# Tuning a nanobody against an enterobacterial regulator

Target sequence: MKMIVEPSGGSIAAPTTRLHIGLLLWPRFSLLALSGLMEALRNAAKCEKTRAFDITLISEHPDIPLCSNVGVSIRPDAAHAPPENFNYVAVIGGGLKYLAQGYPGDREYLAHAHHMNVPLIGIGTGSFVLAQEGLLNERRASIHPFHLEIFQHAFPQVYAEQGYDFINEGDVLTCPGGISTNYSGH

Starting nanobody: QVQLQESGGGLVQAGDSLRLSCAASGRTLGILSVGWFRQAPGKEREFVAASFSRTEYADSVKGRFTISRNNAKNTVYLQMNSLKPEDTAVYYCVARAPDVTDWTSDPDEYSYWGQGTQVTVSS

In silico complex, binder last:
Amino acid sequence: MKMIVEPSGGSIAAPTTRLHIGLLLWPRFSLLALSGLMEALRNAAKCEKTRAFDITLISEHPDIPLCSNVGVSIRPDAAHAPPENFNYVAVIGGGLKYLAQGYPGDREYLAHAHHMNVPLIGIGTGSFVLAQEGLLNERRASIHPFHLEIFQHAFPQVYAEQGYDFINEGDVLTCPGGISTNYSGH
Amino acid sequence: QVQLQESGGGLVQAGDSLRLSCAASGRTLGILSVGWFRQAPGKEREFVAASFSRTEYADSVKGRFTISRNNAKNTVYLQMNSLKPEDTAVYYCVARAPDVTDWTSDPDEYSYWGQGTQVTVSS
Repeated sequence: MKMIVEPSGGSIAAPTTRLHIGLLLWPRFSLLALSGLMEALRNAAKCEKTRAFDITLISEHPDIPLCSNVGVSIRPDAAHAPPENFNYVAVIGGGLKYLAQGYPGDREYLAHAHHMNVPLIGIGTGSFVLAQEGLLNERRASIHPFHLEIFQHAFPQVYAEQGYDFINEGDVLTCPGGISTNYSGH
Repeated sequence: QVQLQESGGGLVQAGDSLRLSCAASGRTLGILSVGWFRQAPGKEREFVAASFSRTEYADSVKGRFTISRNNAKNTVYLQMNSLKPEDTAVYYCVARAPDVTDWTSDPDEYSYWGQGTQVTVSS
């Protein structure tokens, strides 16, 4: 599925920048988190009007559909491209019990992208994937309250926090994934 | 994938101590909740101890057994003190999702099991 996010409506001029996002989806990924990412990028494109976003769904096994947490399956767009082809590489996770079932090549790709100075985005339990690869050490990370205690125990070298829509450390960004009863009280 | 290998079983006398090891290969144990089950001859498999964010023990082993983890070696240990003949069993290492809340429940199909190590405690 090739996803393209354009600035909204009647634009007088074409976007001046086009940002490419490589997206990895973990087994049983959160469909809500994916939808939240796409909506956030669409809103950013509308607000700036000079930006567009291309999302390429990549996988070590591009012939195998990726199944979401609610049974919707998505076919990857491509195999791993060189990470420097992307402005960002993002990862969306699912339930914690499925984290170990991610493809080894997808994990290696995240580490490789980081080595090539491509900024990484951990969405939902995607932040656990980044932390497992040692990519969040000594960084602040925005973690869903439901997972915060488990995350802090597993990754004591990460400055895990709750209550933020996202935290941007420059080389890594983390977002709790759009599921939030903790935001309903505002 | 995660593969688990137990070691450290053997024959000991009542009152002795023994330390079991569960070494993992593949990804780090850092996010997995790891525990021990045991099965005596002719009996149902039973929970012994588990550790991750919260440590839990079966009542029959509290105060005698201690579970610990060495992240550098990707290994979980079960220190068994004051062993009794009724501790005789095959001991299995099990790795489960970190958010498991009831370790006495049967592990699901996504759990990782070792092959077991025999512990025999003679009178």

The target comes from a putative Enterobacteriaceae transcriptional regulator with amidase and AraC-type DNA-binding domains. The site is mostly helical: the nanobody's CDR3 meets the target's Leu96–Ala100 stretch, CDR2 rests on Ile150–Ala154, and CDR1 reaches Gln132, Glu133 and Phe155.

All structures and binding changes here are computed, not measured. Numbering is sequential along each chain. Every round substitutes nanobody residues in the baseline, the best design so far.

## Round 1: Phe52Tyr

Phe52 in CDR2 touches target Ile150, His153 and Ala154. How does Phe52Tyr change predicted affinity?

Result: It probably lowers it. No reliable pose emerges to explain why.

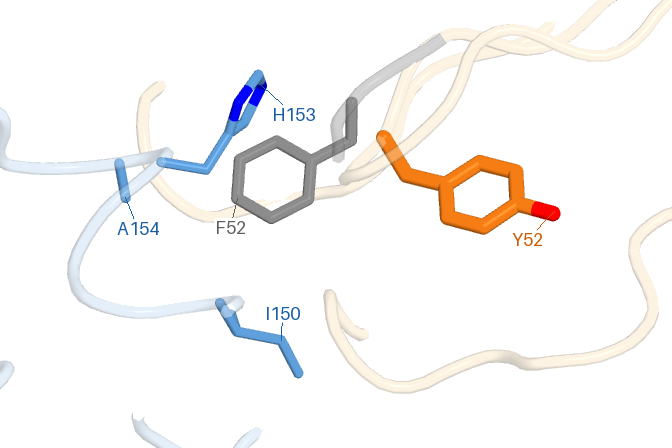
Phe52Tyr near Ile150, His153 and Ala154, with the old side chain gray, the new one orange and target residues blue. Here and below, any dashes link polar atoms that lie close in one sampled model; the discussion ignores those that don't recur across predictions.

## Round 2: Pro98Ala

Pro98 in CDR3 lies against target Leu96 and Ile150. Is Pro98Ala a gain-of-affinity substitution?

Result: Yes, predicted affinity improves, and it joins the baseline. Ala98 keeps only Ile150, but neighbouring Ala97 picks up target Leu96, and Tyr110 reaches target Gln101. CDR2 loses contacts with His153. Removing the rigid ring may let CDR3 settle better.

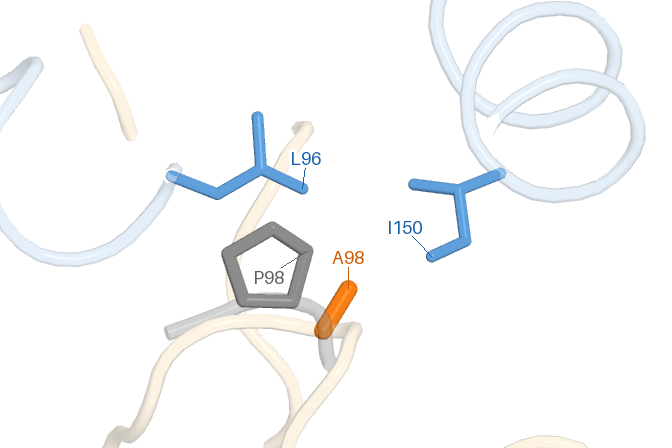
Pro98Ala beside target Leu96 and Ile150.

## Round 3: Asp99Tyr

Asp99 in CDR3 contacts target Leu96 and Phe146. Would Asp99Tyr be preferred over the baseline?

Result: No, the baseline is predicted to bind far better. The variant's placement is uncertain; an aromatic ring may not fit here.

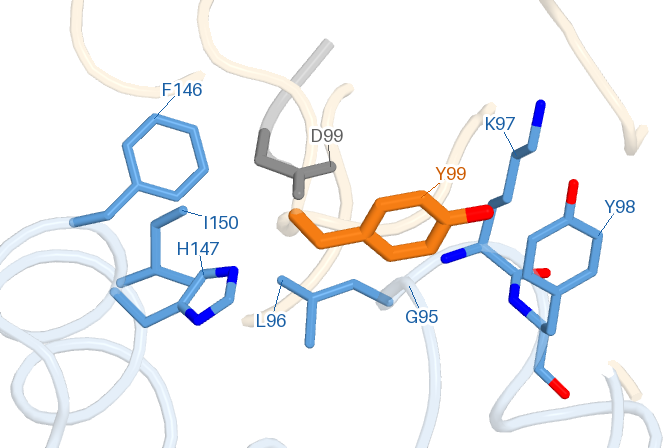
Asp99Tyr laid onto the earlier pose, near target Leu96, Phe146 and His147.

## Round 4: Arg27Asn + Ala98Trp + Tyr110Asp

Arg27 in CDR1 forms a salt bridge with target Glu133 but sits near the like-charged Arg107. Ala98 touches target Ile150, and Tyr110 in CDR3 covers target Lys97, Tyr98 and Gln101. What is the trio's effect?

Result: Very unfavourable: modelled binding suffers badly. No convincing pose appears, and the three effects cannot be separated.

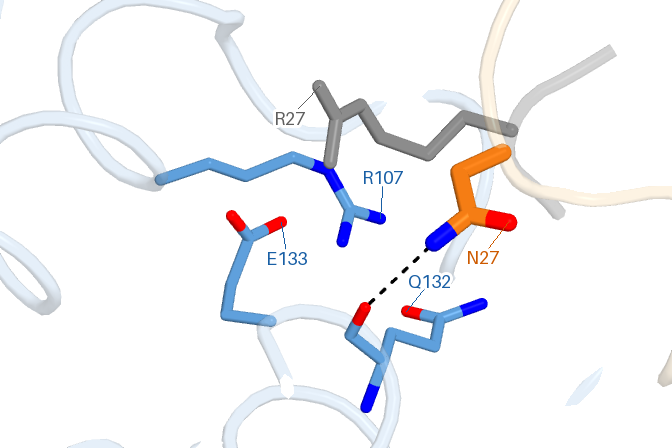
Arg27Asn near target Arg107, Gln132 and Glu133.

## Round 5: Gly30Tyr + Tyr110Phe + Tyr112Asp

Gly30 in CDR1 grazes target Ala154. Tyr110 covers target Lys97, Tyr98 and Gln101, and Tyr112 in CDR3 hydrogen-bonds to Gln101. How does this set change predicted affinity?

Result: It probably lowers it sharply. The complex cannot be modelled with confidence, and any of the three could be responsible.

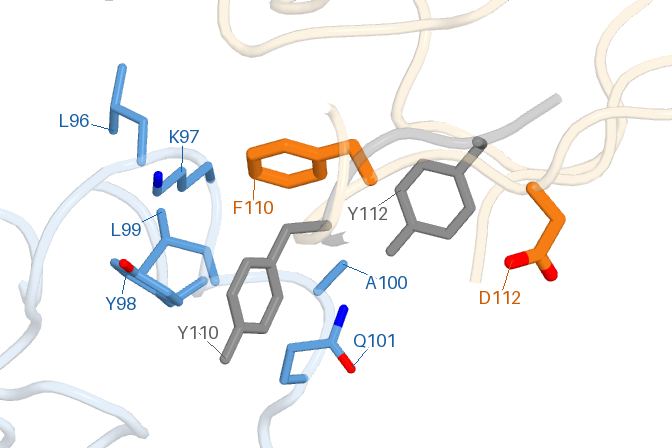
Tyr110Phe and Tyr112Asp laid onto the earlier pose, beside target Lys97, Tyr98 and Gln101.

## Round 6: Arg27Leu + Ala97Ile + Ala98Pro

Arg27 pairs with target Glu133, Ala97 in CDR3 touches target Leu96 and Lys97, and Ala98 meets Ile150. Does this combination gain affinity?

Result: No, predicted affinity falls, and the pose shifts. Leu27 trades the salt bridge for target Ala100 and Gln132, Ile97 keeps both partners, and Pro98 only brushes Leu96. The nanobody's Ile31 leaves target Leu99 and Phe155. Lost packing may contribute, but no substitution is isolated.

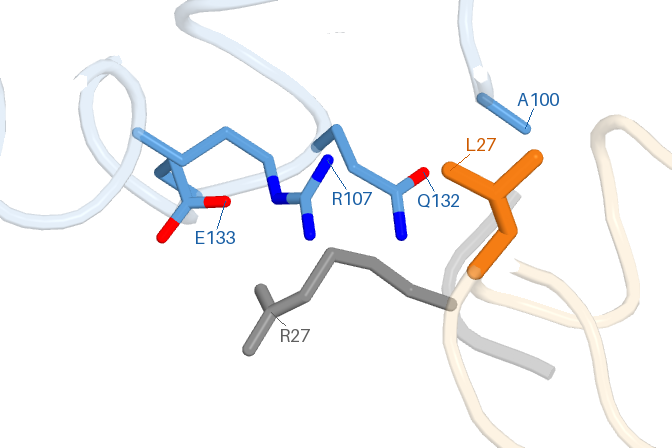
Arg27Leu among target Ala100, Arg107, Gln132 and Glu133.

## Round 7: Asp99Val

Asp99 rests against target Leu96 and Phe146. Would Asp99Val be preferred over the baseline?

Result: No, the baseline is expected to bind far better, and the variant finds no dependable pose. Valine is much smaller than tyrosine, so size alone seems an unlikely explanation; the carboxylate itself may matter.

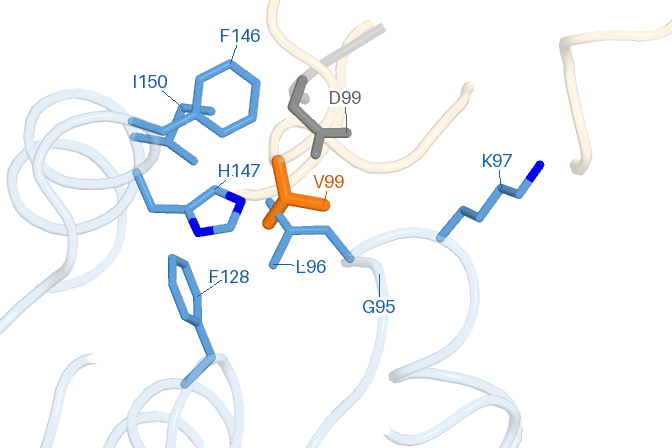
Asp99Val laid onto the earlier pose, near target Leu96, Phe146 and His147.

## Round 8: Arg27Lys + Phe52Tyr + Ser53Ile

Arg27 sits between target Glu133 and Arg107. In this baseline, neither Phe52 nor Ser53 in CDR2 holds a lasting contact. What do these substitutions do to binding?

Result: Predicted binding improves greatly, and all three carry forward. Lys27 keeps the Glu133 salt bridge without crowding Arg107. Tyr52 meets target Ile150 and His153, Ile53 meets Glu149 and His153, and the nanobody's Arg54 gains a salt bridge to Glu149. Re-engaging CDR2 plausibly helps, though the credit cannot be divided here.

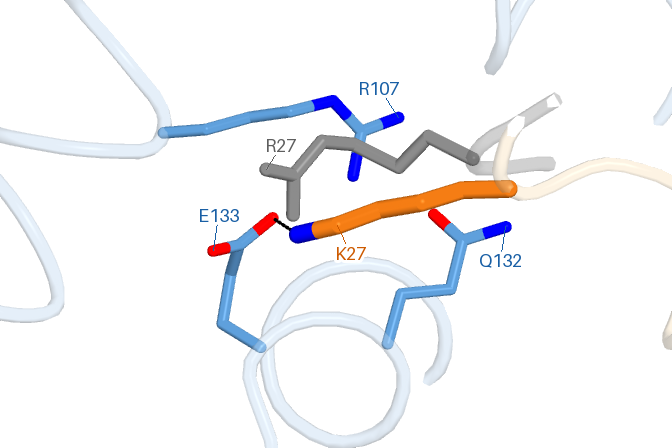
Arg27Lys near target Arg107, Gln132 and Glu133.

## Round 9: Ala97Asp

Ala97 nestles against target Leu96 and Lys97. How does Ala97Asp change predicted affinity?

Result: It probably lowers it steeply, leaving no trustworthy pose. Despite the nearby lysine, burying a charge against leucine is likely costly.

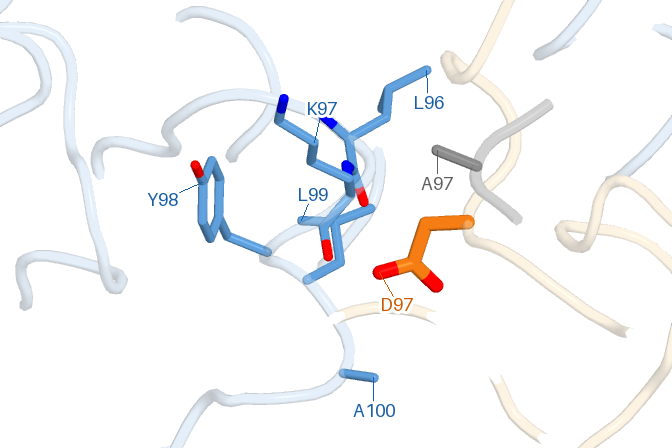
Ala97Asp beside target Leu96 and Lys97.

## Round 10: Ile53Asn

Ile53 leans on target Glu149 and His153. Is Ile53Asn a gain-of-affinity substitution?

Result: No, it reduces predicted affinity. Asn53 keeps only Glu149, and the nanobody's Lys27 and Arg54 lose their salt bridges. A polar amide may cover this helix less well.

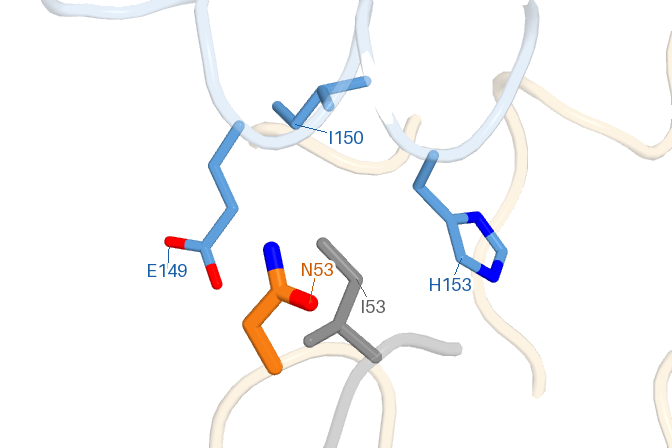
Ile53Asn near target Glu149, Ile150 and His153.

## Round 11: Tyr52Phe

Tyr52 sits on target Ile150 and His153. Would Tyr52Phe be preferred over the baseline?

Result: No, the baseline is predicted to bind better. Phe52 keeps both partners, so the contacts do not explain the loss. Round 1 favoured phenylalanine, suggesting that the hydroxyl's value depends on the surrounding residues.

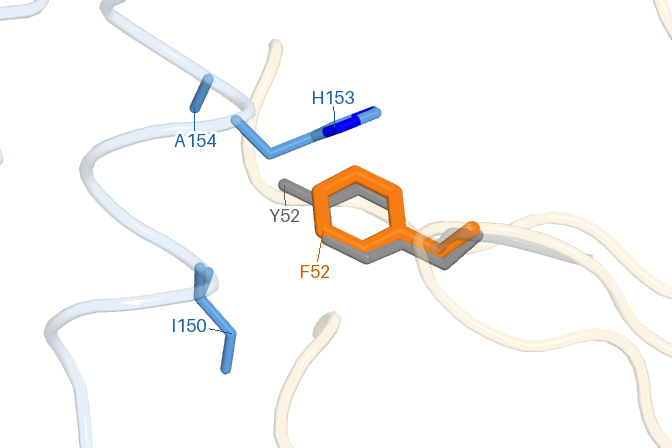
Tyr52Phe near target Ile150, His153 and Ala154.

## Round 12: Gly30Asn

Gly30 only skims target Ala154. What is the effect of Gly30Asn?

Result: Favourable: modelled binding improves, and Asn30 enters the baseline. It presses against Ala154 and hydrogen-bonds to its backbone, while the nanobody's Asp99 reaches target His147. These gains apparently outweigh losing the salt bridge between Lys27 and target Glu133.

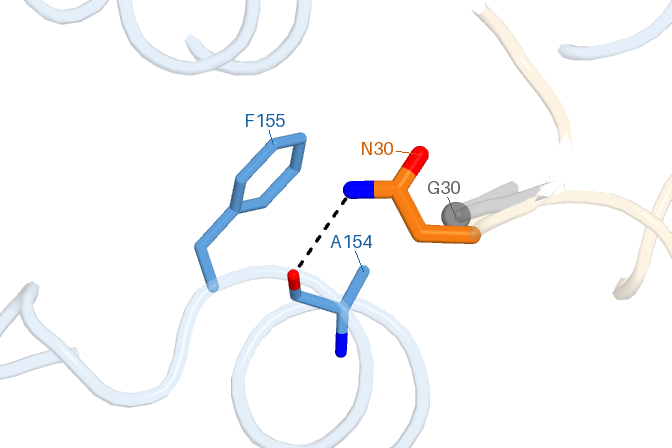
Gly30Asn beside target Ala154 and Phe155.

## Round 13: Tyr52Phe + Ile53Val + Ala98Pro

Tyr52 and Ile53 together cover target Glu149, Ile150 and His153, while Ala98 touches Ile150. How does this set change predicted affinity?

Result: It probably lowers it substantially. All three positions keep their partners and add contacts, but the nanobody's Ile31 loses target Phe128, Ala97 loses Leu96, and Asp99 loses Phe146. Local gains may come at their neighbours' expense.

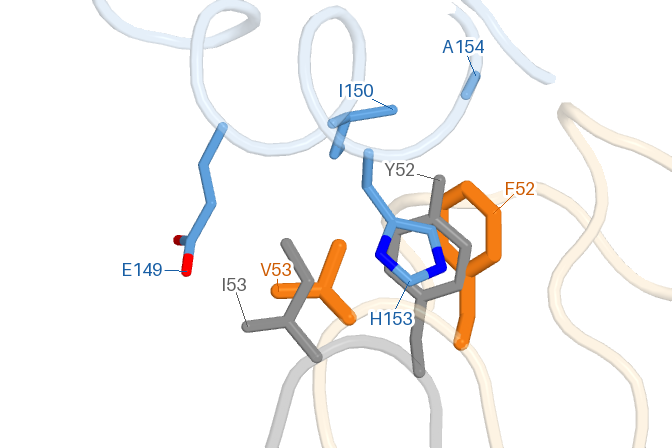
Tyr52Phe and Ile53Val near target Glu149, Ile150 and His153.

## Round 14: Asn30Gly + Ile53Ser + Thr104Ser

Asn30 hydrogen-bonds to target Ala154, Ile53 contacts Glu149 and His153, and Thr104 in CDR3 has no regular partner. Does this combination gain affinity?

Result: No, predicted affinity drops heavily. Gly30 and Ser53 hardly reach the target, Ser104 stays unengaged, and the nanobody's Arg54 loses its salt bridge. The combined losses at 30, 53 and 54 are the likeliest cause.

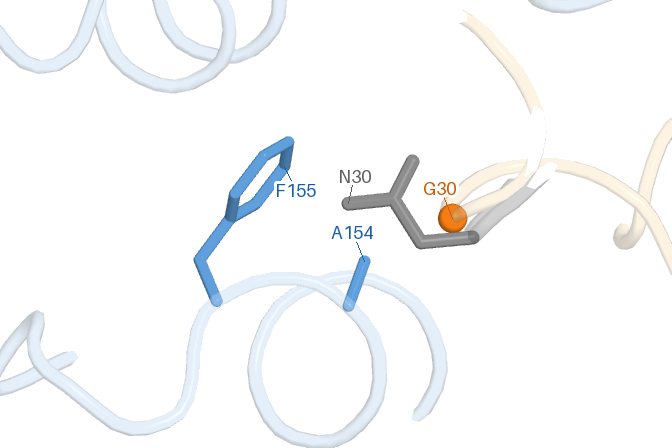
Asn30Gly beside target Ala154 and Phe155.

## Round 15: Asn30Ser + Tyr52Phe + Ile53Pro

Asn30 bonds to the backbone of target Ala154, while Tyr52 and Ile53 flank His153. Would this variant be preferred over the baseline?

Result: No, the baseline is expected to bind far better. Ser30 touches Ala154 without the hydrogen bond, Phe52 keeps its partners, and Pro53 merely grazes Glu149, which loses its salt bridge to the nanobody's Arg54. Several losses probably add up.

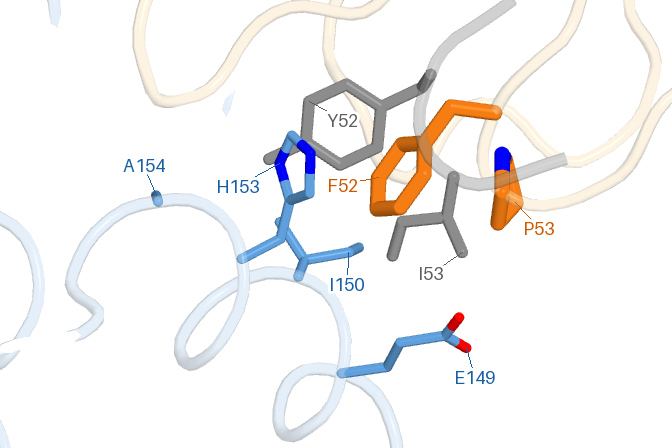
Tyr52Phe and Ile53Pro near target Glu149, Ile150 and His153.

## Round 16: Ile53Met

Ile53 lies across target Glu149 and His153. What is the effect of Ile53Met?

Result: Unfavourable: predicted binding suffers. Met53 keeps both partners and adds Ile150, and Lys27 regains target Glu133, so contacts do not account for the drop. Isoleucine's stiffer, branched shape may matter alongside its hydrophobicity.

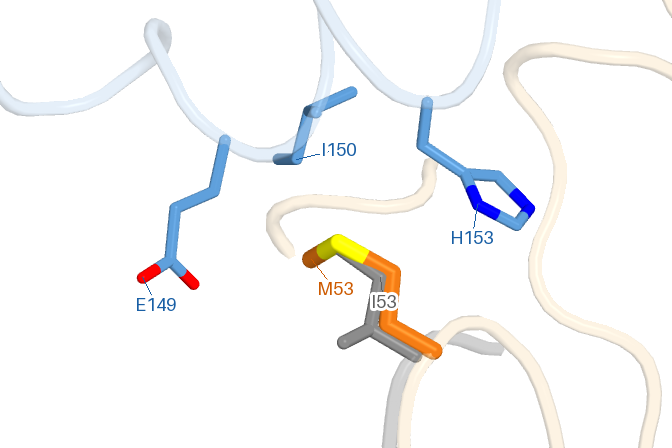
Ile53Met near target Glu149, Ile150 and His153.

## Round 17: Tyr110Lys

Tyr110 spans target Lys97, Tyr98 and Gln101. How does Tyr110Lys change predicted affinity?

Result: It probably lowers it markedly. Lys110 retains only Tyr98. A thin chain likely covers less surface than a ring, and its charge may repel target Lys97.

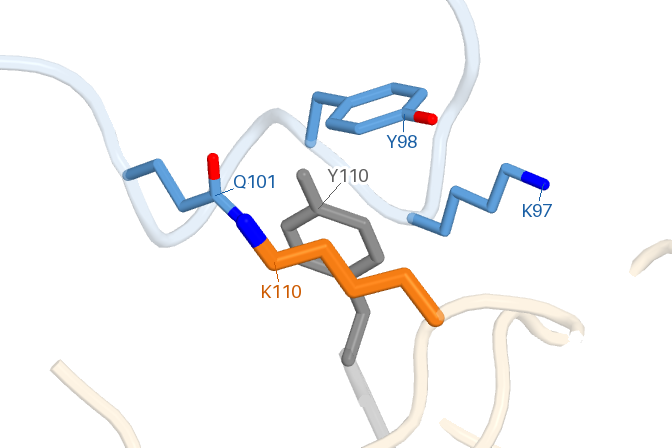
Tyr110Lys beside target Lys97, Tyr98 and Gln101.

## Round 18: Tyr110Asn

Tyr110 again starts against target Lys97, Tyr98 and Gln101. Is Tyr110Asn a gain-of-affinity substitution?

Result: No, predicted affinity falls a long way. Asn110 retains only Lys97. The nanobody's Asp108 loses its salt bridge to that lysine, and Asp99 loses its hydrogen bond to target His147. Since a neutral replacement also fares badly, the missing ring is the likelier shared cause.

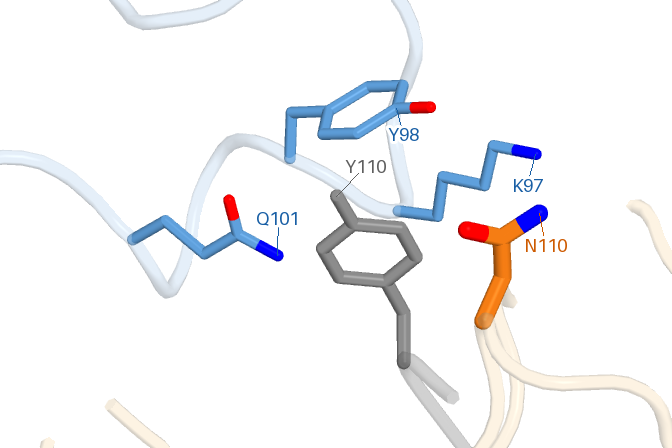
Tyr110Asn beside target Lys97, Tyr98 and Gln101.

## The resulting design

The best design comes from round 12 and carries Arg27Lys + Gly30Asn + Phe52Tyr + Ser53Ile + Pro98Ala. It is predicted to bind far better than the start, with a confidently modelled interface.

Final sequence: QVQLQESGGGLVQAGDSLRLSCAASGKTLNILSVGWFRQAPGKEREFVAASYIRTEYADSVKGRFTISRNNAKNTVYLQMNSLKPEDTAVYYCVARAADVTDWTSDPDEYSYWGQGTQVTVSS

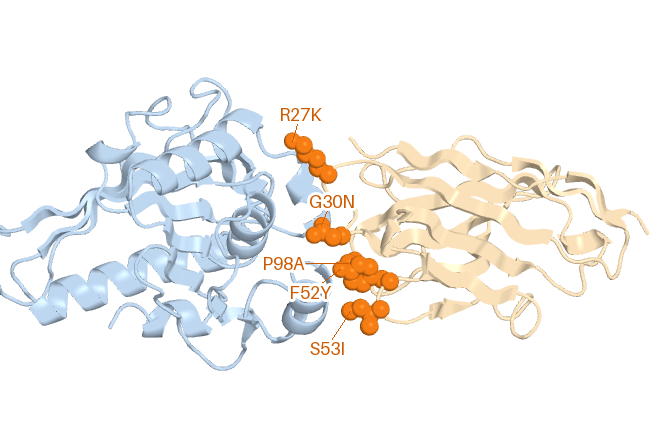
The final complex, with the target pale blue, the nanobody pale orange and side chains that differ from the start as orange spheres.

## What this target wants

In CDR3, the predictions favour small alanines at 97 and 98 against target Leu96, Lys97 and Ile150. They favour Asp99, which hydrogen-bonds to target His147, and the broad ring of Tyr110 over target Lys97, Tyr98 and Gln101. The nanobody's Asp108 supplies a salt bridge to that lysine.

In CDR2, they favour Tyr52 together with branched, hydrophobic Ile53 around target His153, with Arg54 pairing with target Glu149. In CDR1, they favour Asn30 bonding to the backbone of target Ala154, while Ile31 rests on target Phe128 and Phe155. The salt bridge from position 27 appears dispensable.

The predictions argue against aspartate at 97, proline at 98, tyrosine or valine at 99, and lysine or asparagine at 110. At 53, both polar asparagine and flexible methionine fall short, and at 52, phenylalanine loses its advantage once the surrounding substitutions are in place.